# Shaping a minibinder against a DUF669 domain-containing protein

A glutamine in a β-strand of the target, a DUF669 domain-containing protein from Limosilactobacillus vaginalis, gave this site its character: its backbone paired with the first strand of a 70-residue minibinder. All structures and binding effects described here were predicted by computation, and none was measured.

Target sequence: MRAENKIKKKEQTILKNSMTQAAHFGAVIIGQGPEGDHLKVTVRYDNNSGLPIRNVYLILLPEDKSLESNERVSDDKIWHMNSVNTDSNNLIYNVKGVTSQNMRFHYYVALIFTDPFGKHWKNDNKGLKEYKTEEYINNLDNLGIERNKEYTGGTPIN

Starting binder: QYYPIFYENDNGEFVLDLTDEYGNVVVTVYESELTPADYADDDDDDDDDEIYRQYKRLLRRAERKLKRLQ

Here is the predicted structure of the unmutated complex.
Amino acid sequence: MRAENKIKKKEQTILKNSMTQAAHFGAVIIGQGPEGDHLKVTVRYDNNSGLPIRNVYLILLPEDKSLESNERVSDDKIWHMNSVNTDSNNLIYNVKGVTSQNMRFHYYVALIFTDPFGKHWKNDNKGLKEYKTEEYINNLDNLGIERNKEYTGGTPIN
Amino acid sequence: QYYPIFYENDNGEFVLDLTDEYGNVVVTVYESELTPADYADDDDDDDDDEIYRQYKRLLRRAERKLKRLQ
């Protein structure tokens, strides 16, 4: 009984720490406007969790869409980072093929990432949520995100 | 430094926000606030499309509005 309680308390502490770290990683659009034929979107992202966040996807979505919409996202709206250290960075997206229709959207940045404990998270206009076991891979597939693919939609401006 | 966010709202009206580096909106200008003087103040290349011209008009007005607040 005491050994089981100690294991359960340790598991609860790990879960609490994972939730705390996931809540301290965020991104926001700080600029959006035309630049030539393209929409220039400037995104600031911050990792204030105290530990590196891994396998991060930054995804530009219209404000009325969530990661659960099952709509494929074009490659020029995705940026992937293997690791994000505990610092603040700016990223410029150059969304190619921008038309007047693309300038009509008020975008935000949705996040899909893996915390230091191996748990997968999403953060979109419905809030921060942990993926269940099979939901992570299925959501990536539905969005058209291929693991191990290089996403070059954004350019760092460190 | 301030960054423009240019978009069309639900009423079909273009809007420009000036934001700080943390994403806080400091100034907002609506297309309906543009005056004939704002349209006459165009010094830009005639090759620009109308949406890009509206962006520049709103940006200039937003920058003036910001200057008055400082």
């Amino acid at each position: 009984m005491r050994a089981e309680n100690k294991i359960k308390k340790k598991e609860q502490t790990i879960l609490k720490n994972s939730m705390t770290q996931a809540a301290h990683f965020g991104a926001v659009i700080i600029g959006q406007g035309p630049e030539g034929d393209h929409l220039k979107v400037t995104v600031r992202y911050d990792n204030n969790s105290g530990l590196p966040i891994r396998n991060v996807y930054l995804i530009l979505l219209p404000e009325d869409k969530s990661l659960e919409s099952n709509e494929r996202v074009s490659d020029d709206k995705i940026w992937h980072m293997n690791s994000v250290n505990t610092d603040s960075n700016n990223l410029i997206y150059n969304v190619k093929g921008v038309t007047s229709q693309n300038m009509r959207f008020h975008y935000y940045v949705a996040l899909i990432f893996t915390d230091p404990f191996g748990k997968h998270w999403k953060n979109d206009n419905k809030g921060l949520k942990e993926y269940k076991t099979e939901e992570y891979i299925n959501n990536l597939d539905n969005l058209g995100i291929e693991r191990n693919k290089e996403y070059t939609g954004g350019t760092p401006i460190n | 430094q301030y960054y423009p966010i240019f978009y069309e709202n639900d009423n079909g009206e273009f809007v420009l926000d000036l934001t700080d580096e943390y994403g806080n909106v400091v100034v907002t200008v609506y297309e309906s606030e543009l005056t004939p003087a704002d349209y006459a103040d165009d010094d830009d290349d005639d090759d620009d499309d109308e949406i890009y011209r509206q962006y520049k008009r709103l940006l200039r007005r937003a920058e003036r509005k910001l200057k008055r607040l400082q």

That glutamine, Gln32, formed main-chain hydrogen bonds with the binder's Pro4 and Phe6. Along the same binder strand, Tyr3 and Ile5 rested on target Ile30, Phe6 on Met103 and Tyr7 on His106, while Glu8 formed a salt bridge with Arg104. The binder's second strand and an adjoining loop reached target Ile30 and Arg44, and its second helix covered Gly33, Pro34, Ser100 and Met103. Each step changed the current lead, meaning the best binder so far, which at first was the starting design.

## Step 1: E21K/G23P

The loop changes E21K/G23P gave a poorer predicted binder than the starting design. Binder Glu21 had only grazed target Ile30 and Arg44, and Gly23 the stretch from Val28 to Ile30. The variant could not be placed reliably. Proline may have strained the loop, but its effect was inseparable from the charge reversal.

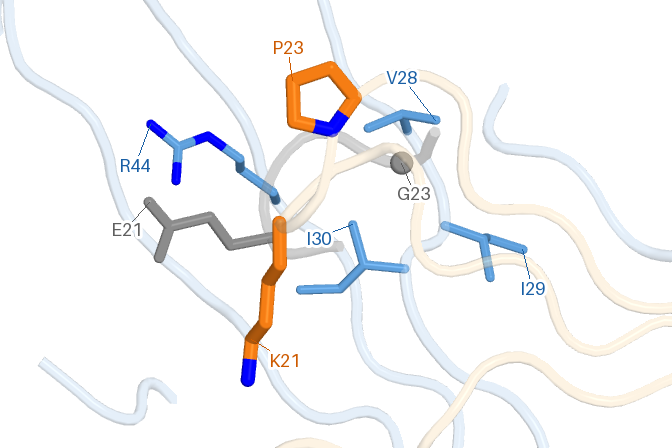
E21K/G23P overlaid on the earlier pose, with old side chains in gray, new ones in orange and target Val28, Ile29, Ile30 and Arg44 in blue. These views use one predicted model apiece and draw its polar contacts as dashes; some don't hold up in repeat predictions, and the text doesn't count them.

## Step 2: Y3W/Y55Q

Y3W/Y55Q was inferior by the score. In the current lead, Tyr3 of the first strand lay against target Ile30, and Tyr55 of the second helix against Gly33 and Pro34. With one ring enlarged and the other removed, no dependable binding mode emerged, and either change could have been responsible.

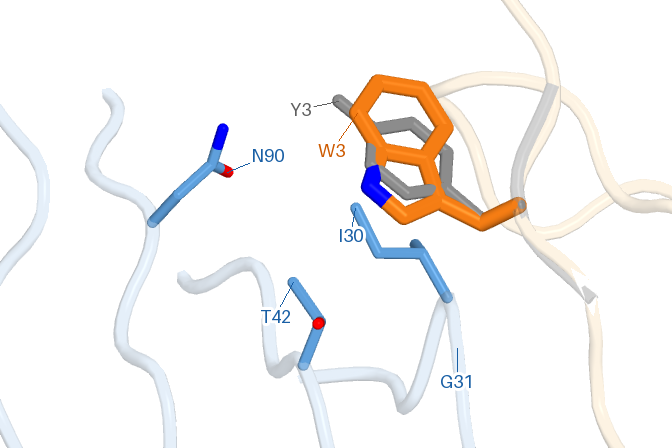
Y3W superimposed on the earlier pose, near target Ile30, Gly31, Thr42 and Asn90.

## Step 3: I5N/T19N

I5N/T19N produced a large predicted gain and became the current lead. Binder Ile5 had leaned on target Ile30 and Gly31, whereas Asn5 kept the Gly31 contact and hydrogen-bonded to the Gln32 backbone. On the binder's second strand, Asn19 preserved threonine's bond to the backbone of target Ile30. Amide side chains plausibly suited this accessible main chain, although neither change was tested alone.

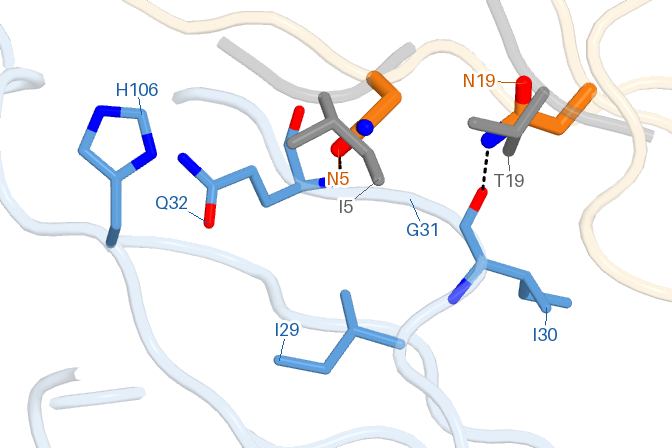
I5N/T19N with target Ile29 to Gln32 and His106.

## Step 4: P4T/N5Y

P4T/N5Y left the score about level and was not retained. Binder Thr4 paired with the backbone of target Gln32 as proline had. Tyr5 gave up asparagine's hydrogen bond but lay across target Ile29, Gly31 and Gln32, suggesting that broader packing could compensate for the polar contact.

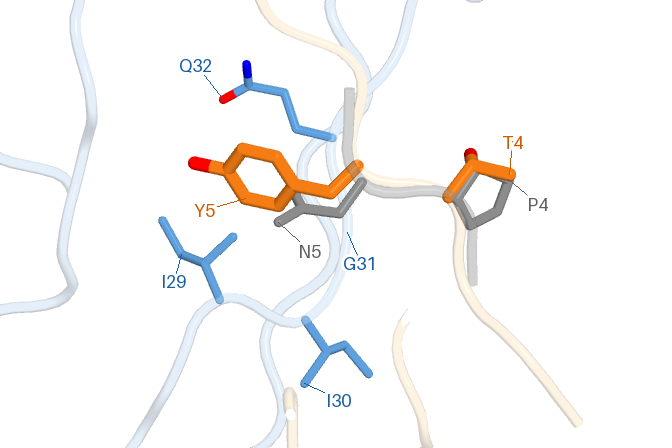
P4T/N5Y beside target Ile29, Ile30, Gly31 and Gln32.

## Step 5: Y55V

Y55V alone caused a large predicted loss. Valine still touched target Pro34 from the second helix, but the backbones of binder Pro4 and Phe6 lost hydrogen bonding to Gln32, although Phe6 kept its main-chain pairing. The larger tyrosine may therefore have held the helix in a position that supported the strand.

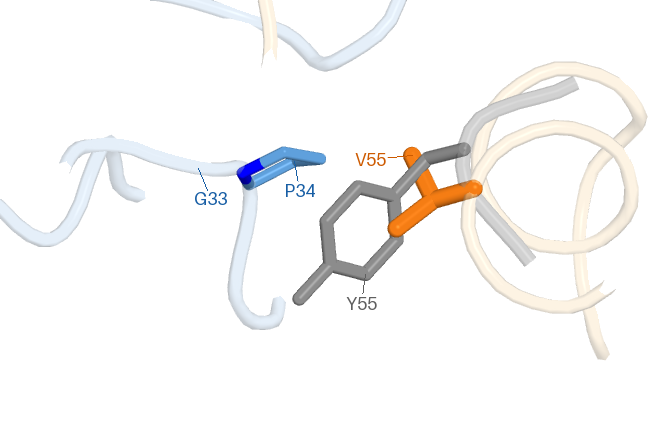
Y55V with target Gly33 and Pro34.

## Step 6: E8L

With E8L, predicted binding was essentially unchanged, and glutamate stayed. Binder Glu8 had both lain against target Arg104 and paired with its charge, while leucine kept only the packing. Contact with the arginine's long side chain apparently sufficed, perhaps because a salt bridge must repay the cost of shedding water.

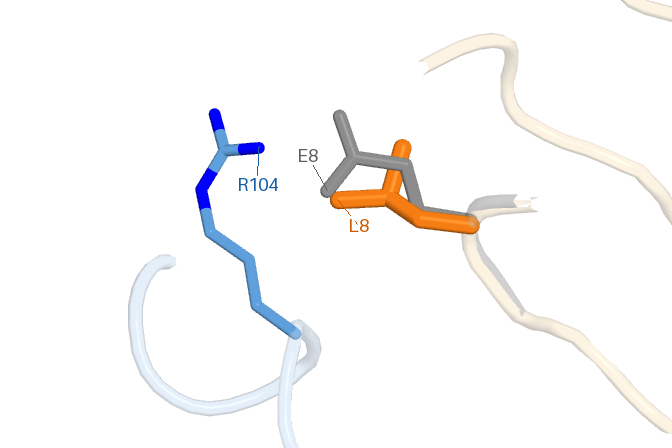
E8L next to target Arg104.

## Step 7: Y22D/D49Q

Y22D/D49Q made a poorer predicted binder. In the binder's loop, Tyr22 had rested on target Arg44, and aspartate replaced that packing with a salt bridge. Binder position 49 had no persistent contact before or after, while Phe6 lost its contact with target Pro34. The new charge pair may have been worth less than the ring, though D49Q could also have contributed.

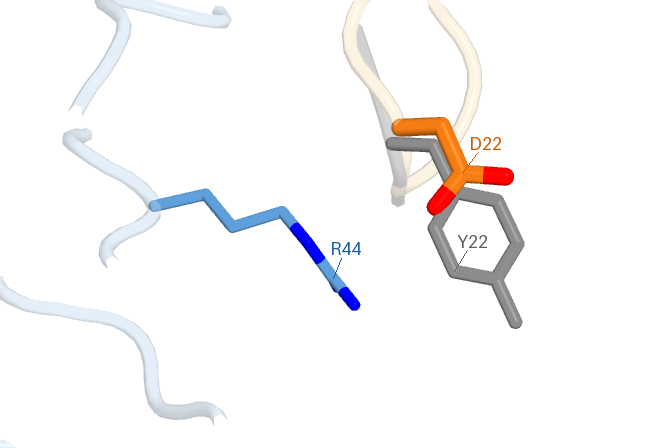
Y22D alongside target Arg44.

## Step 8: F6Q/I51F

F6Q/I51F proved inferior to the current lead by the score. Binder Gln6 maintained main-chain pairing with target Gln32, but lost further hydrogen bonding to it and phenylalanine's contacts with Pro34 and Met103. In the binder helix, Phe51 reached target Pro34 as well as Ser100 and Met103. The cost could have come from the sparser strand contacts, the bulkier helix residue or both.

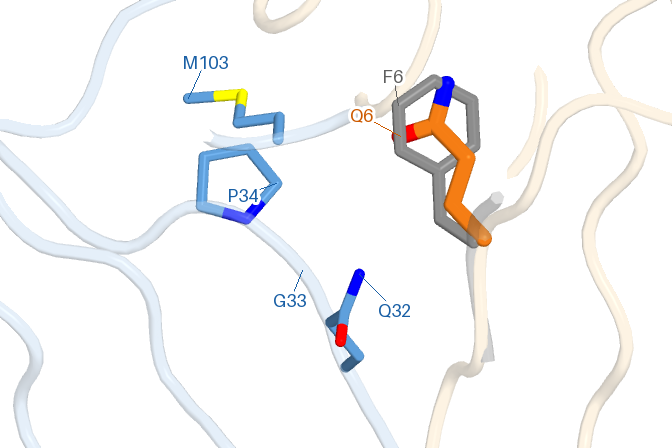
F6Q among target Gln32, Gly33, Pro34 and Met103.

## Step 9: N19V/I51D

A large predicted loss followed N19V/I51D. Binder Val19 touched target Ile30, but its side chain could not bond to the backbone as asparagine's had. Asp51 exchanged packing against target Ser100 and Met103 for a salt bridge with Arg104. Elsewhere, binder Phe6 lost its Pro34 contact and some bonding to Gln32, while Tyr3 met target Ile157 and Phe14 met Arg104. The new contacts seemingly did not make up for the old.

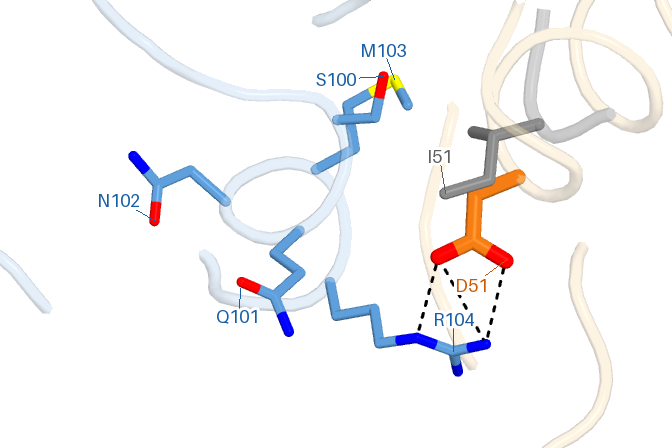
I51D with the target segment from Ser100 to Arg104.

## Step 10: N19L/D49H

N19L/D49H yielded a much poorer predicted binder, whose position on the target was uncertain. Binder Asp49 had made no lasting contact, whereas Asn19 had bonded to the backbone of target Ile30. Leucine, like valine, lacks a polar group for that bond, which pointed to position 19 without isolating it.

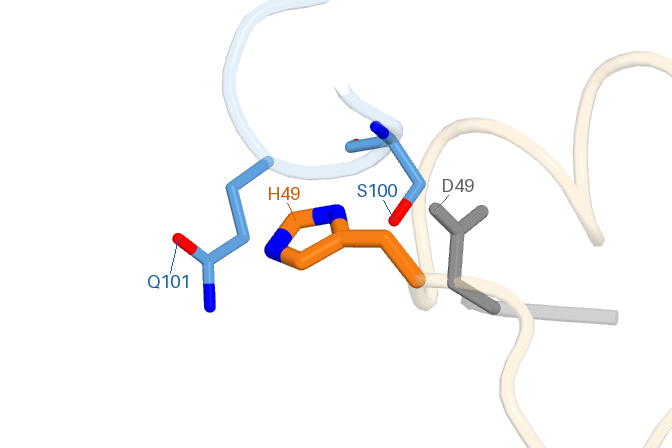
D49H near target Ser100 and Gln101.

## Step 11: D20P/E21A

D20P/E21A was far inferior by the score. Binder Asp20 had merely brushed target Ile30, while the backbone of Glu21 had hydrogen-bonded to Arg44. No trustworthy model of the new complex was obtained. Because alanine retains the same backbone groups, an altered loop shape, perhaps imposed by proline, was one possible cause.

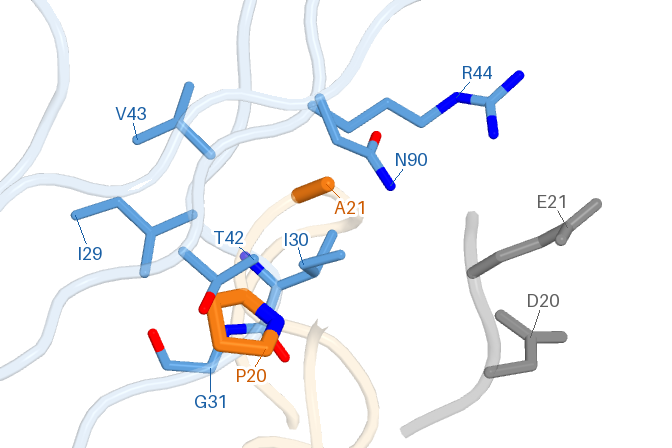
D20P/E21A laid over the earlier pose, with target residues including Ile30, Thr42 and Arg44.

## Step 12: Y7L/Y52K

Y7L/Y52K gave a better predicted binder, and both changes were carried forward. Binder Leu7 kept tyrosine's contact with target His106 and also reached Gln32. In the helix, Lys52 lay against target Pro34 as Tyr52 had, presumably through the hydrocarbon part of its side chain. The added Gln32 contact may have helped, but the credit could not be divided.

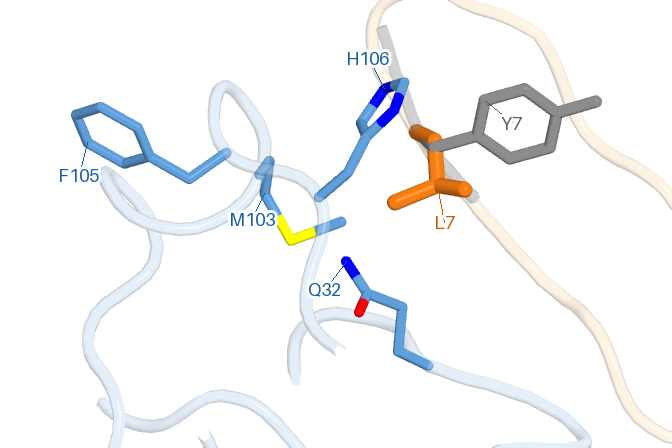
Y7L among target Gln32, Met103, Phe105 and His106.

## Step 13: Y3M/F6H

Y3M/F6H brought a large predicted loss. Binder Met3 retained tyrosine's contact with target Thr42 but not with Ile30. His6 still paired with target Gln32 and touched Met103, yet no longer met Pro34. Thinner nonpolar packing along the first strand was a reasonable explanation for the combined effect.

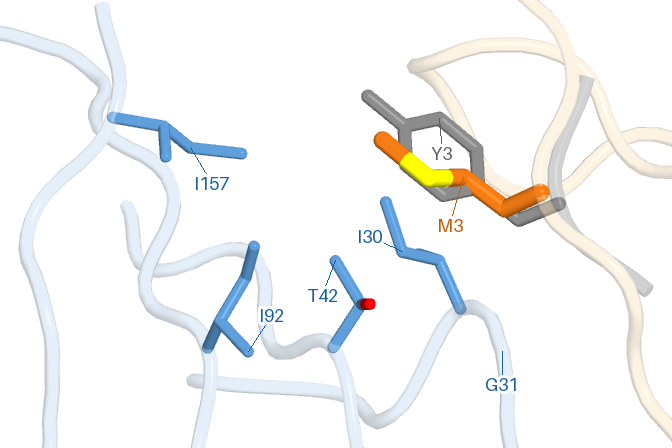
Y3M with target Ile30, Gly31, Thr42, Ile92 and Ile157.

## Step 14: I51V

I51V was roughly equal to the current lead by the score and was not adopted. Binder Ile51 by now only skimmed target Ser100, Met103 and Arg104, and valine settled against Met103. This helix position appeared to tolerate a slightly smaller branched, nonpolar residue.

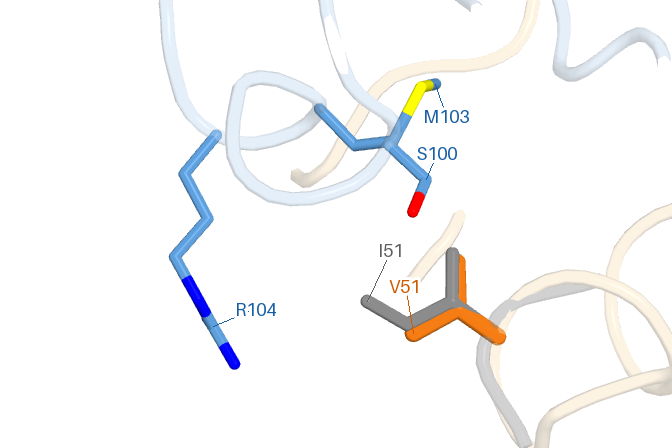
I51V beside target Ser100, Met103 and Arg104.

## Step 15: Y3N/G23A

The Y3N/G23A variant was a far poorer predicted binder and could not be positioned with confidence. Binder Tyr3 had covered target Ile30 and Thr42, a surface that a short amide would probably cover less well. Gly23 had scarcely met target Ile30, but alanine might also have restricted the binder's loop.

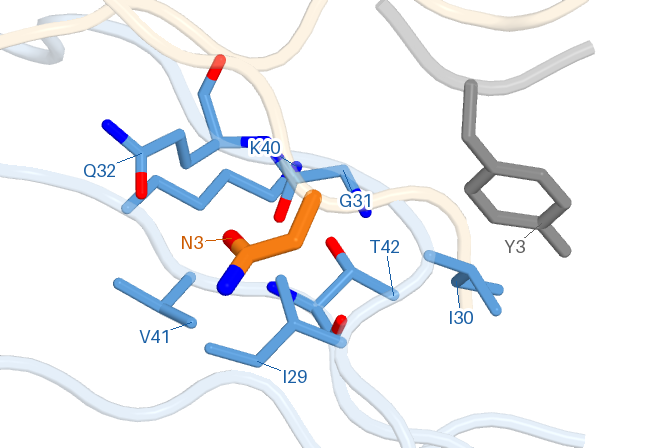
Y3N overlaid on the earlier pose, with target Ile29 to Gln32 and Lys40 to Thr42.

## Step 16: F6T

F6T was superior by the score and became the current lead. Binder Thr6 gave up the ring's contact with target Pro34, but kept the Gln32 pairing and Met103 packing. It added hydrogen bonds from its own backbone to Gln32 and from its side chain to the backbones of Gln32 and Met103. Elsewhere, binder Tyr3 gained a hydrogen bond to target Asn90, Glu8 paired with the Arg104 backbone, and Phe14 met Met103. A hydroxyl held close to the strand seemed able to bridge these target segments, as neither glutamine nor histidine had.

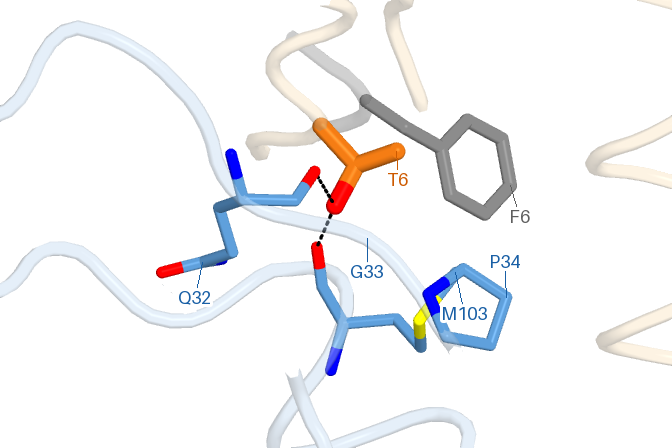
F6T with target Gln32, Gly33, Pro34 and Met103.

## Step 17: I51W

I51W resulted in a predicted loss. Tryptophan kept isoleucine's contacts with target Thr99, Ser100 and Met103 and extended to Pro34 and Val98, while binder Lys52 lost its own contact with Val98. The indole may have crowded its neighbour, so that touching more of the target carried a net cost.

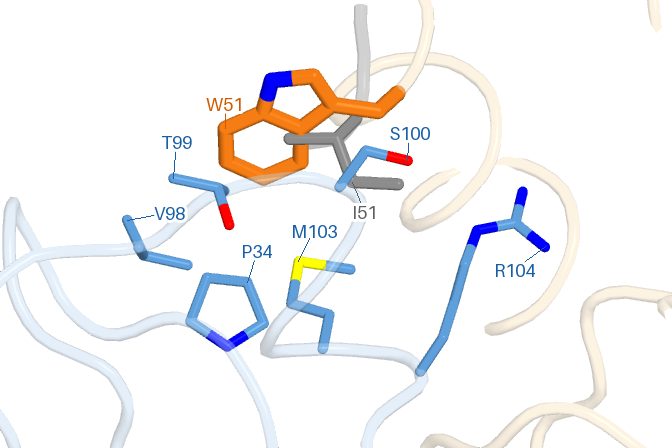
I51W among target Pro34, Val98, Thr99, Ser100, Met103 and Arg104.

## Step 18: L7F/E31D

L7F/E31D made no appreciable difference to predicted binding and was set aside. Binder Phe7 rested on target His106 as leucine had, suggesting that either kind of nonpolar side chain could serve. In a binder loop, Glu31 had been only marginally in contact with target Arg104, and aspartate made no consistent contact.

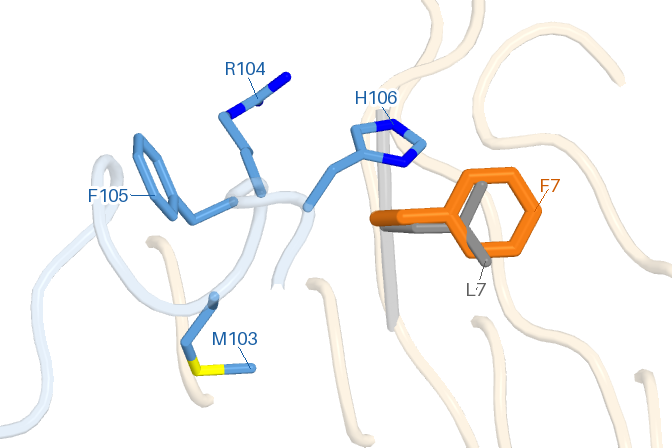
L7F beside target Met103, Arg104, Phe105 and His106.

## The final design and the target's preferences

The best design overall came from step 16. It carried I5N/F6T/Y7L/T19N/Y52K and was a far better predicted binder than the start, with a confidently modelled interface.

Final binder: QYYPNTLENDNGEFVLDLNDEYGNVVVTVYESELTPADYADDDDDDDDDEIKRQYKRLLRRAERKLKRLQ

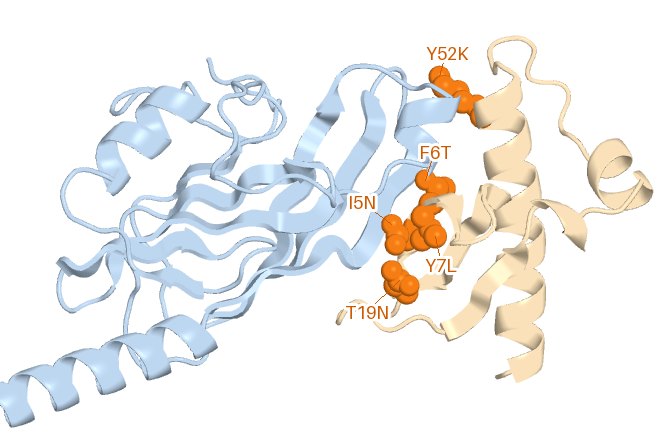
The whole final complex, with the target in pale blue, the binder in pale orange and side chains that differ from the start as orange spheres.

The predictions favored a binder strand paired with target Gln32 through positions 4 and 6, reinforced by short polar side chains that bonded to the target's backbone. Binder Thr6, linking Gln32 and Met103, was the only gain isolated by a single change. Asn5 and Asn19 helped as a pair, although tyrosine appeared acceptable at position 5.

Around this core, the predictions favored keeping the binder's tyrosines: Tyr55 against target Pro34 and, on the less direct evidence of paired changes, Tyr3 against Ile30 and Thr42, and Tyr22 against Arg44. Binder position 51 suited a modest aliphatic residue near target Met103. Leu7, facing target His106, and Lys52, finally contacting Gly36 and Val98, were beneficial together, while position 8 accepted glutamate or leucine against Arg104.

The clearest things to avoid in the binder were valine at position 55 and tryptophan at 51. Paired changes also argued against nonpolar residues at 19, glutamine or histidine at 6, proline at 20 or 23, and aspartates at 22 or 51 that traded existing packing for a salt bridge.